# Substitutions in a helical minibinder against a Microbacterium transferase

The starting design is a 74-residue helical minibinder, and the model cannot place it on its target with any confidence. That target is a transferase, or possibly one domain of it, from an unclassified Microbacterium. All the structures and effects on binding described here are computed, and none is measured.

Target sequence: MGKNYVDIENDLGETLRYRKHVNGRGLIAHGAKVHPSAIVDSGAYVEPGVQIAAGAHVGRGVWVESGAIIGPDAEIAPLAHIGSRAAIGAGAKIGVRTQVGTDARVAVGSLIGDDEIIADGERVATDRRGLRLAA

Starting design: MKLIELLEEFEKELPEHQREHAKDLKEYIEKLEKEGISKKKMEKKLEWFIEFQFRHNKKFRKKLLEELRKEFSQ

Computed backbone of the complex, before any changes:
Amino acid sequence: MGKNYVDIENDLGETLRYRKHVNGRGLIAHGAKVHPSAIVDSGAYVEPGVQIAAGAHVGRGVWVESGAIIGPDAEIAPLAHIGSRAAIGAGAKIGVRTQVGTDARVAVGSLIGDDEIIADGERVATDRRGLRLAA
Amino acid sequence: MKLIELLEEFEKELPEHQREHAKDLKEYIEKLEKEGISKKKMEKKLEWFIEFQFRHNKKFRKKLLEELRKEFSQ
């Protein structure tokens, strides 16, 4: 009776198939690779081609767009948007409602606050307190 | 405000994976009102939120954007 997938039509008229993640209730598209120890919370969407490493936490309502890479133990706070092919370094923390642009890169261990915008292609690194470092 | 009324009216009719988005938008509206930002800035932030969080529900997204623009046009 129950289906183990959800079909969702995107803005291009394509129907993508998602399955609920084993660790959390977030939706993982066919073609994404999500380590079982990663947490993907309810309301999150992980698009095809995404890779999410061990120990990462994708918060409630987060969108991780196609091809993005989420490093080990990275923490993505609720409602953030991780753009296509963006790379989030190991242990990095992304704040609530923060937008990470297409092809942007957030360095290992960086702390990005709430409601921030990281531009497409931007490379960002911070110290342990979140102070931006010269690229 | 009519945007909040629309959200409350349709929240239970949304697919399971979208229900929290309506609640999140209501919370964001309340947050922005507390911050006292300009109506123009508020409209812009809410427009982004709606475009992003409801991107896979084209009909509802359009309704929300229409109502947003009405409420912030004057």

Each new design makes one substitution in the working design, the best so far, and is compared with it.

## His17 to Leu

Taken on its own, His17 to Leu appears binding-neutral in the model. The histidine, in the binder's second helix, has no reliable placement on the target, whereas leucine packs against target Leu27, Gly43 and Tyr45. An aliphatic side chain is a reasonable match for that largely nonpolar patch, but the contacts bring no overall advantage, and His17 stays.

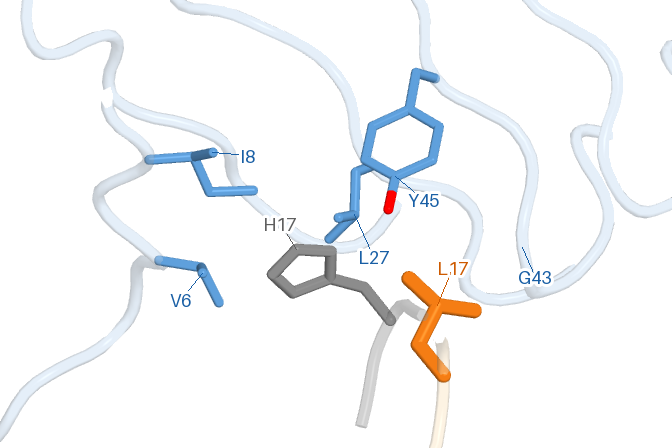
His17 to Leu beside target Val6, Ile8, Leu27, Gly43 and Tyr45, with the old side chain gray, the new one orange and target residues blue. These views use one predicted model apiece and draw its polar contacts as dashes; the description keeps to bonds found in a majority of the models.

## Arg55 to Met

Modelled against the target, Arg55 to Met comes out level with the working design. This position lies in the binder loop after helix 3. Methionine removes the positive charge while keeping a long, flexible chain, and the binder's placement remains uncertain. Losing the charge does not seem to be enough.

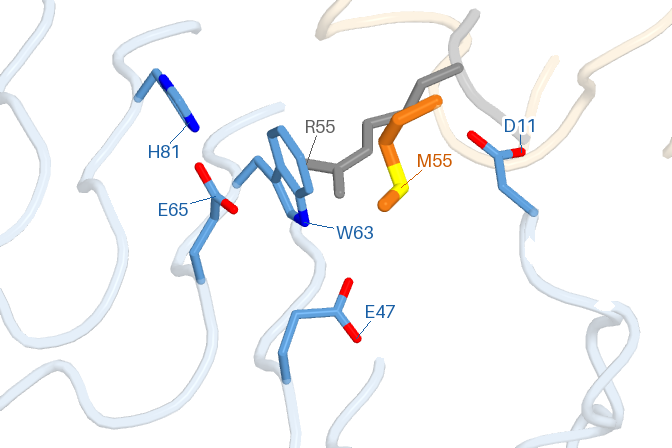
Arg55 to Met, with target Asp11, Glu47, Trp63, Glu65 and His81.

## Glu16 to Asn

For Glu16 to Asn, the predicted result is parity with the working design. A shorter, neutral amide replaces an acid in binder helix 2. Neither version docks convincingly, so there are no dependable contacts to compare, and the glutamate is kept.

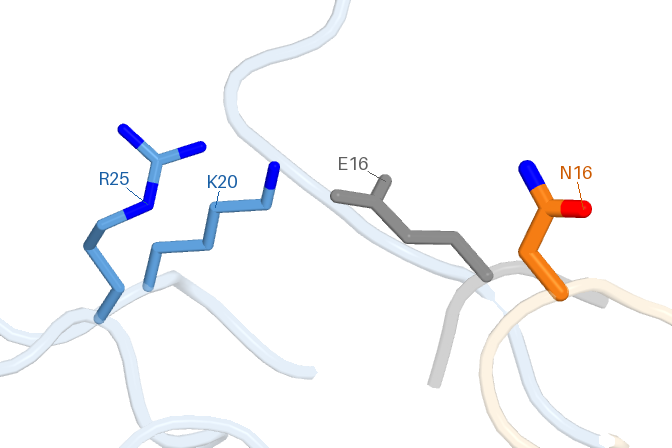
Glu16 to Asn near target Lys20 and Arg25.

## His17 to Ile

His17 to Ile is predicted to be neutral for binding. Where the histidine has no settled contacts, the branched isoleucine rests against target Gly43 and Tyr45, without leucine's contact to Leu27. Again a nonpolar side chain finds this surface without improving the design, and it is not carried forward.

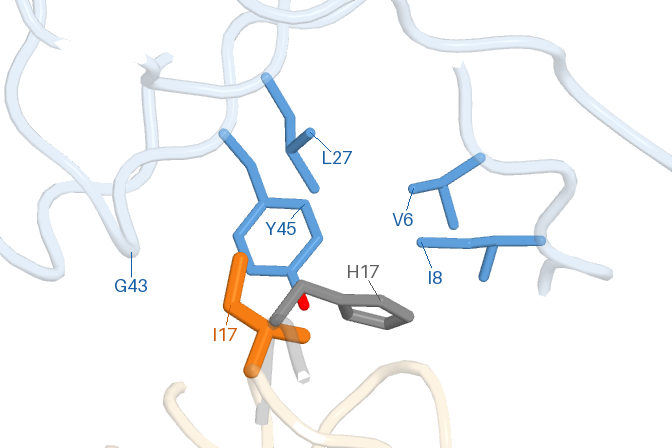
His17 to Ile among target Val6, Ile8, Leu27, Gly43 and Tyr45.

## His17 to Phe

The computed outlook for His17 to Phe is likely neutral. Phenylalanine offers a larger ring without histidine's hydrogen-bonding nitrogens, and the complex is still poorly defined. With three hydrophobic replacements all level, nonpolar character at binder position 17 seems insufficient to improve the starting design.

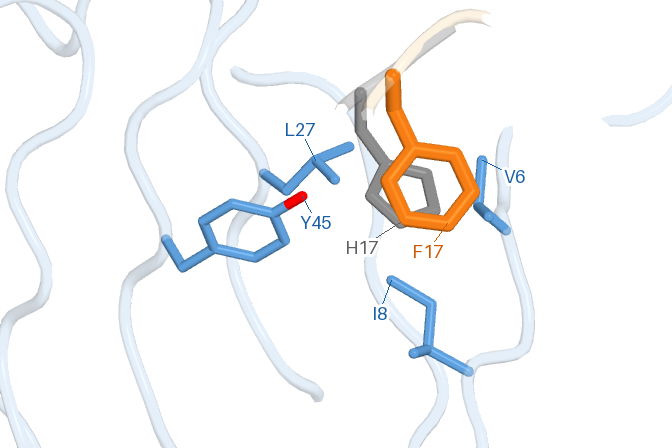
His17 to Phe, with target Val6, Ile8, Leu27 and Tyr45.

## Glu16 to Lys

By itself, Glu16 to Lys appears to leave predicted binding unchanged. The substitution reverses the charge at this helix 2 position, yet the binder still finds no definite seat. Acid, amide and amine fare alike here, so the starting sequence remains the working design.

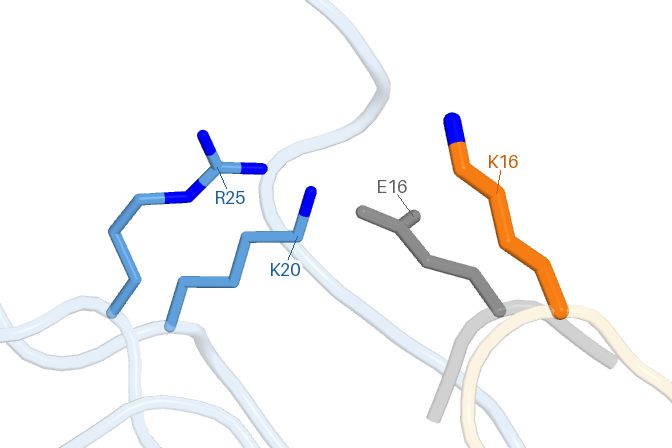
Glu16 to Lys near target Lys20 and Arg25.

## Arg55 to His

The prediction places Arg55 to His above the working design. The binder now takes up a defined position, with the new loop histidine packed against target Trp63. A compact, mostly uncharged ring can lie against an indole with little loss of freedom, which may be why it helps where the flexible methionine does not. His55 is carried forward.

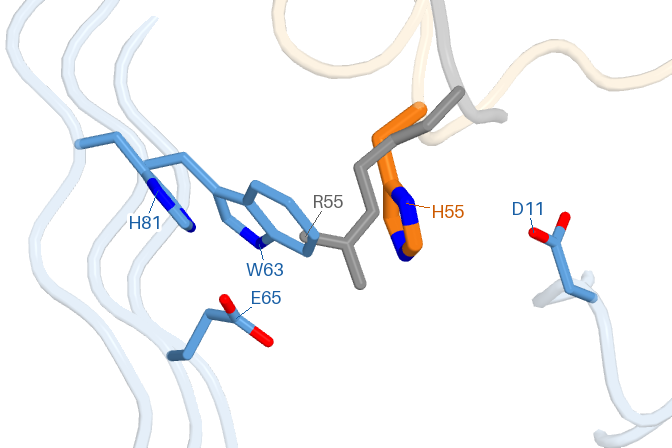
Arg55 to His, with target Asp11, Trp63, Glu65 and His81.

## His21 to Trp

When His21 to Trp is modelled on the target, the result is about the same as the working design. His21, in binder helix 2, hydrogen-bonds to the backbone of target Gly43 and packs on Tyr45. Tryptophan keeps only the packing.

Elsewhere, binder Gln18 gains a hydrogen bond to target Tyr45, while binder His17 leaves target Ile8. Hydrogen bonds from binder Glu20 to target Ser42 and binder Trp48 to target Gln99 also disappear. The bigger ring seems to rearrange the interface to no net benefit, so His21 stays.

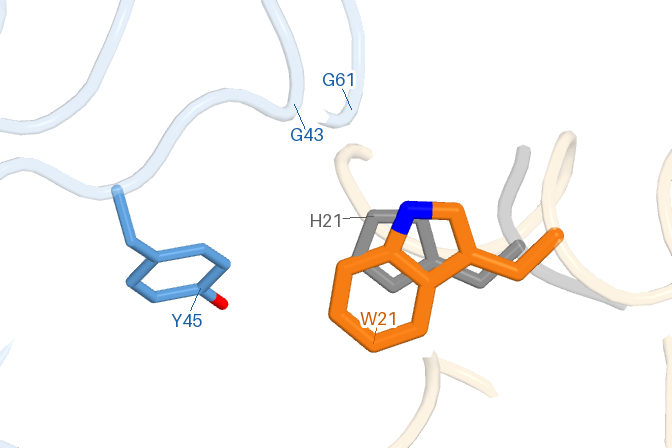
His21 to Trp beside target Gly43, Tyr45 and Gly61.

## Phe49 to Val

Phe49 to Val is predicted to be unfavorable for binding. The phenylalanine extends from binder helix 3 to pack against target Leu79, and with valine the whole binder loses its defined placement. Valine is hydrophobic too, but is probably too short to span the gap, and it is less comfortable in a helix. Phe49 is retained.

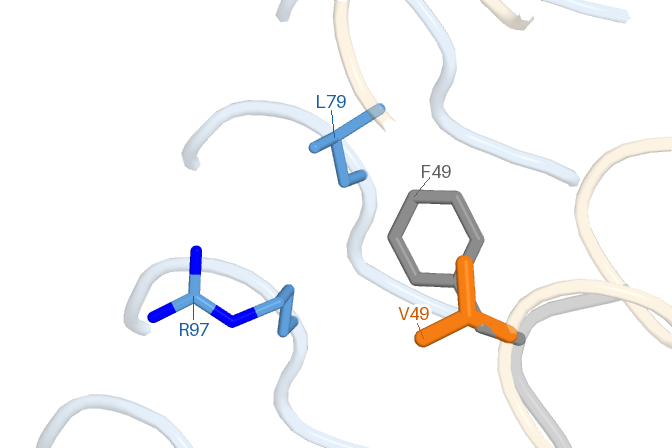
Phe49 to Val, with target Leu79 and Arg97.

## Phe49 to Asp

For Phe49 to Asp, the modelled outlook is likely negative. The packing on target Leu79 goes, and once more the docking becomes uncertain. Although target Arg97 is nearby, no dependable salt bridge emerges. A short, charged side chain is presumably a poor substitute for a ring covering a leucine, and the working design stands.

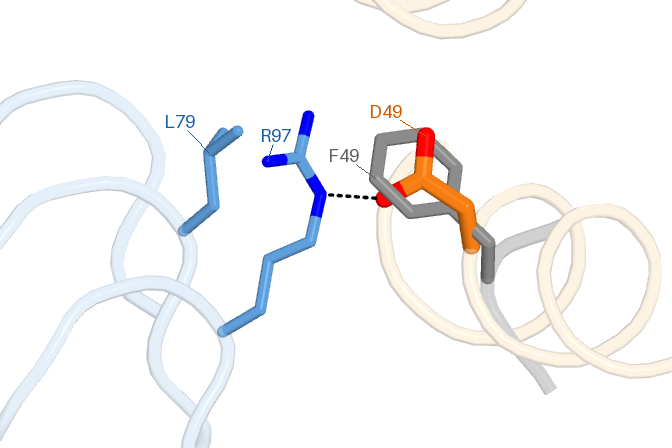
Phe49 to Asp, with target Leu79 and Arg97.

## Phe52 to Ile

Taken alone, Phe52 to Ile appears to favor binding strongly in the model. Both side chains pack from binder helix 3 against target Trp63 and His81, so the local partners do not explain the gain.

The differences lie elsewhere. The backbone of binder His17 gains a hydrogen bond to target Tyr45, and binder Glu20 now packs on target Gly43 and hydrogen-bonds to its backbone. Binder His21 gives up its own bond to that backbone, and binder His56 leaves target Trp63. Perhaps the smaller isoleucine fits the two rings better and lets helix 2 settle differently. Ile52 joins His55 in the working design.

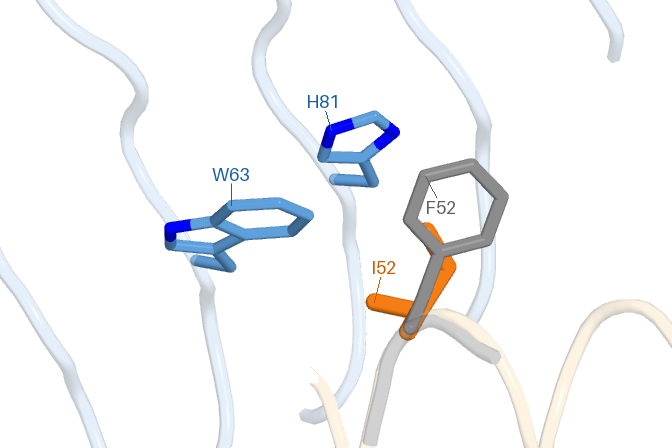
Phe52 to Ile against target Trp63 and His81.

## Phe49 to Tyr

Assessed against the target, Phe49 to Tyr is predicted to fall far below the working design. Binder Phe49 now packs on both target Leu79 and Arg97, and tyrosine keeps both partners. However, binder Glu20 loses its hydrogen bonds to target Ser42 and the Gly43 backbone, along with its packing on Gly43. Binder His21 picks up a bond to that backbone and packing on target Gly61.

The only chemical addition is a hydroxyl, which may be hard to accommodate without shifting the binder. Phe49 stays.

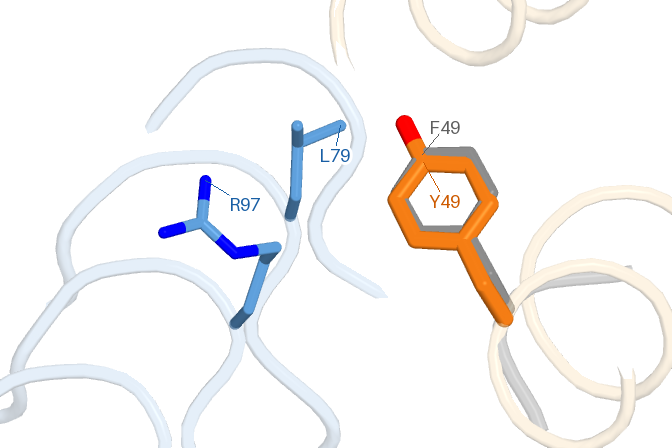
Phe49 to Tyr beside target Leu79 and Arg97.

## His55 to Lys

For His55 to Lys, the computed result is a large loss relative to the working design. The binder's histidine packs against target Tyr45 and Trp63. Lysine keeps Trp63 and forms a salt bridge with target Asp11, but lets go of Tyr45. The backbone hydrogen bond from binder His17 to target Tyr45 also goes, as do those from binder Glu20 to target Ser42 and Gly43.

An exposed salt bridge often earns little in water. Together with arginine and methionine, lysine suggests that long, flexible chains suit this aromatic surface less well than a compact ring. His55 is kept.

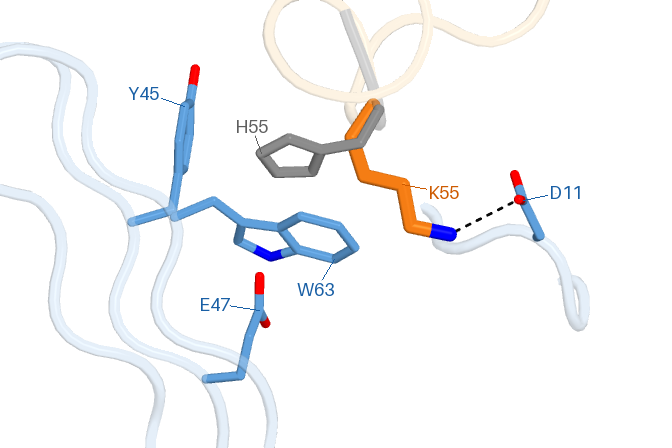
His55 to Lys, with target Asp11, Tyr45, Glu47 and Trp63.

## Asp24 to Phe

Asp24 to Phe is predicted to be highly favorable for binding. The aspartate, in binder helix 2, forms a salt bridge with target Arg60 and touches Leu79. Phenylalanine gives up the ion pair and packs across target Arg60, Gly61 and Leu79. Binder His21 regains its hydrogen bond to the backbone of target Gly43, while binder His56 loses hydrogen bonds to target Tyr18 and Glu47.

Glycine leaves room for a ring to approach, and both leucine and the arginine's stem offer nonpolar surface. Covering that patch is probably worth more than the charge pairing. Phe24 enters the working design.

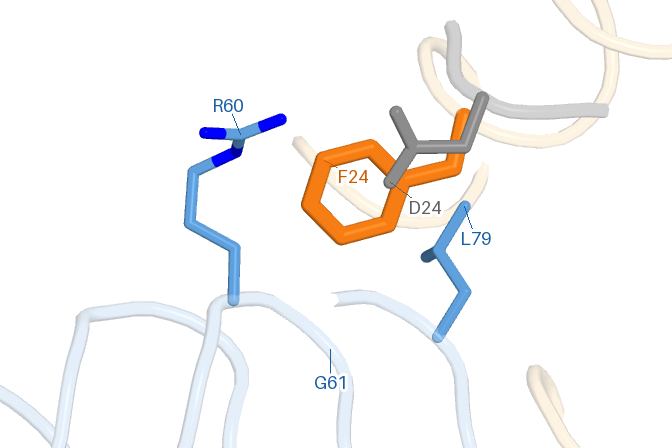
Asp24 to Phe against target Arg60, Gly61 and Leu79.

## Phe10 to Tyr

The predicted binding outlook for Phe10 to Tyr is likely neutral. This residue belongs to binder helix 1, and neither ring makes a lasting contact with the target. The added hydroxyl seems to matter little away from the interface, and the substitution is not adopted.

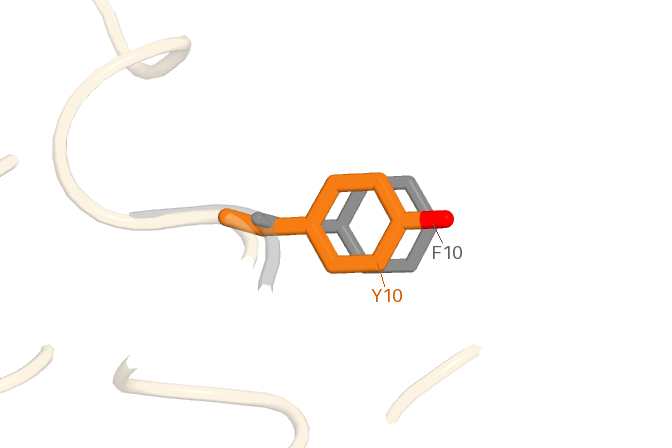
Phe10 to Tyr, with no target residue close enough to draw.

## Phe49 to Tyr, with Phe24 in place

In this background, Phe49 to Tyr again appears to disfavor binding strongly in the model. Tyrosine still packs on target Leu79 and Arg97, but its neighbors in helix 3 suffer: binder Trp48 loses its packing on target Arg97, and binder Gln53 its hydrogen bond to the backbone of target Gly61. Binder His21 shifts its packing from target Gly43 to Gly61.

The lost contacts differ from before, but the penalty is again large. All the replacements are consistent with a site that needs a large, wholly nonpolar side chain, and Phe49 remains.

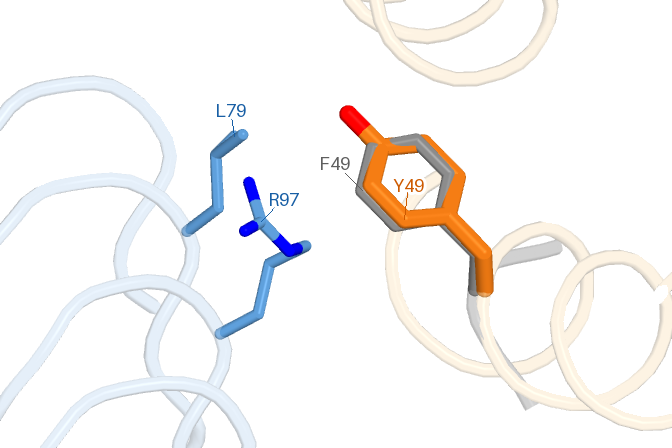
Phe49 to Tyr in the Phe24 design, with target Leu79 and Arg97.

## Arg69 to Glu

Modelling puts Arg69 to Glu level with the working design. The position is in binder helix 4, and neither side chain engages the target consistently. Even a charge reversal has little apparent effect this far from the contact surface, and Arg69 is kept.

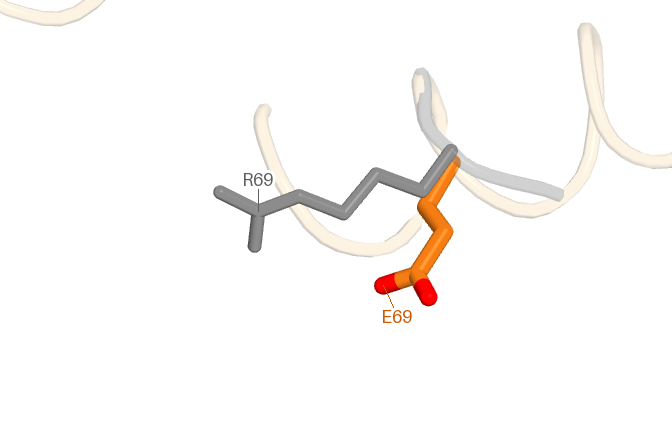
Arg69 to Glu, with no target residue near enough to show.

## Glu67 to Gln

With Glu67 to Gln, predicted binding is on a par with the working design. The substitution removes a charge from binder helix 4 while preserving the side chain's size. Neither residue has a steady partner on the target, which fits the lack of effect, and Glu67 stays.

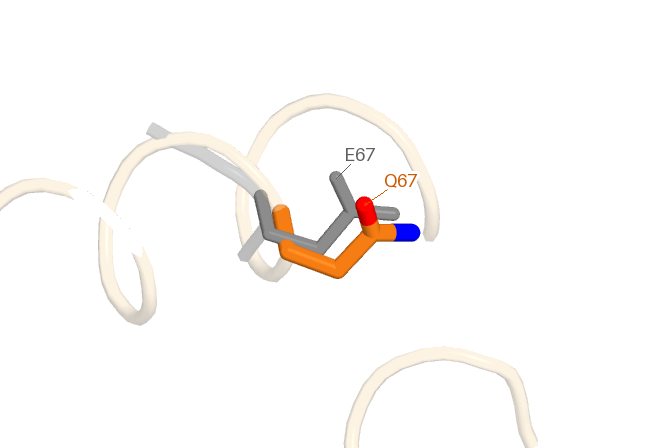
Glu67 to Gln, with no target residue in the view.

## The resulting design and what the target asks of a binder

The best design overall carries Arg55 to His, Phe52 to Ile and Asp24 to Phe. It is predicted to bind far better than the starting design, with a confidently modelled interface.

Final design: MKLIELLEEFEKELPEHQREHAKFLKEYIEKLEKEGISKKKMEKKLEWFIEIQFHHNKKFRKKLLEELRKEFSQ

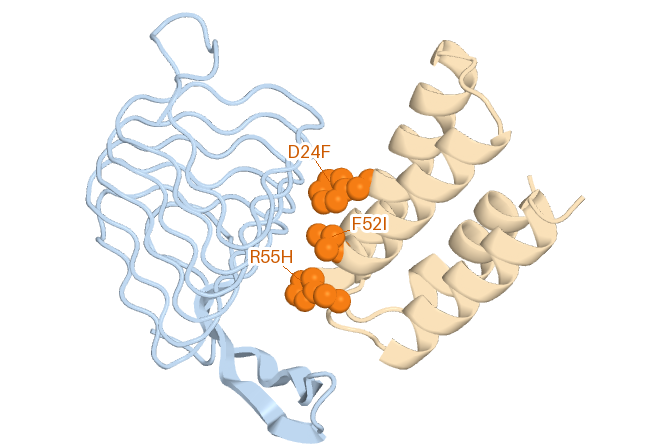
The whole final complex, with the target pale blue, the binder pale orange and the side chains that differ from the start as orange spheres.

The predictions favor a binder that lays nonpolar and ring-shaped side chains across the target's loops, chiefly from helices 2 and 3. They favor phenylalanine at binder position 24, over target Arg60, Gly61 and Leu79, and another at 49, against Leu79 and Arg97. At position 52, isoleucine is preferred to phenylalanine against target Trp63 and His81. At 55, a compact histidine suits target Tyr45 and Trp63.

Polar contacts surround this packing. Binder His17, Glu20 and His21 hydrogen-bond to the target stretch containing Ser42, Gly43 and Tyr45, and His17 also covers the strand residues Val6, Ile8 and Leu27. Binder Trp48 bonds to target Gln99, binder Gln53 to the backbone of target Gly61, and binder Arg61 pairs with target Asp11. Binder His56 packs on target Tyr45, and binder Tyr28 and Lys31 on target Arg97, although the lysine brings like charges together. Most of these positions go untested, and position 17 is varied only before the binder has a settled placement.

The predictions argue against shrinking, charging or hydroxylating Phe49, and against long, flexible chains at position 55. They also discourage choosing a salt bridge at the expense of packing, as with Asp24 or Lys55. The substitutions away from the interface, at binder positions 10, 67 and 69, offer no predicted gain.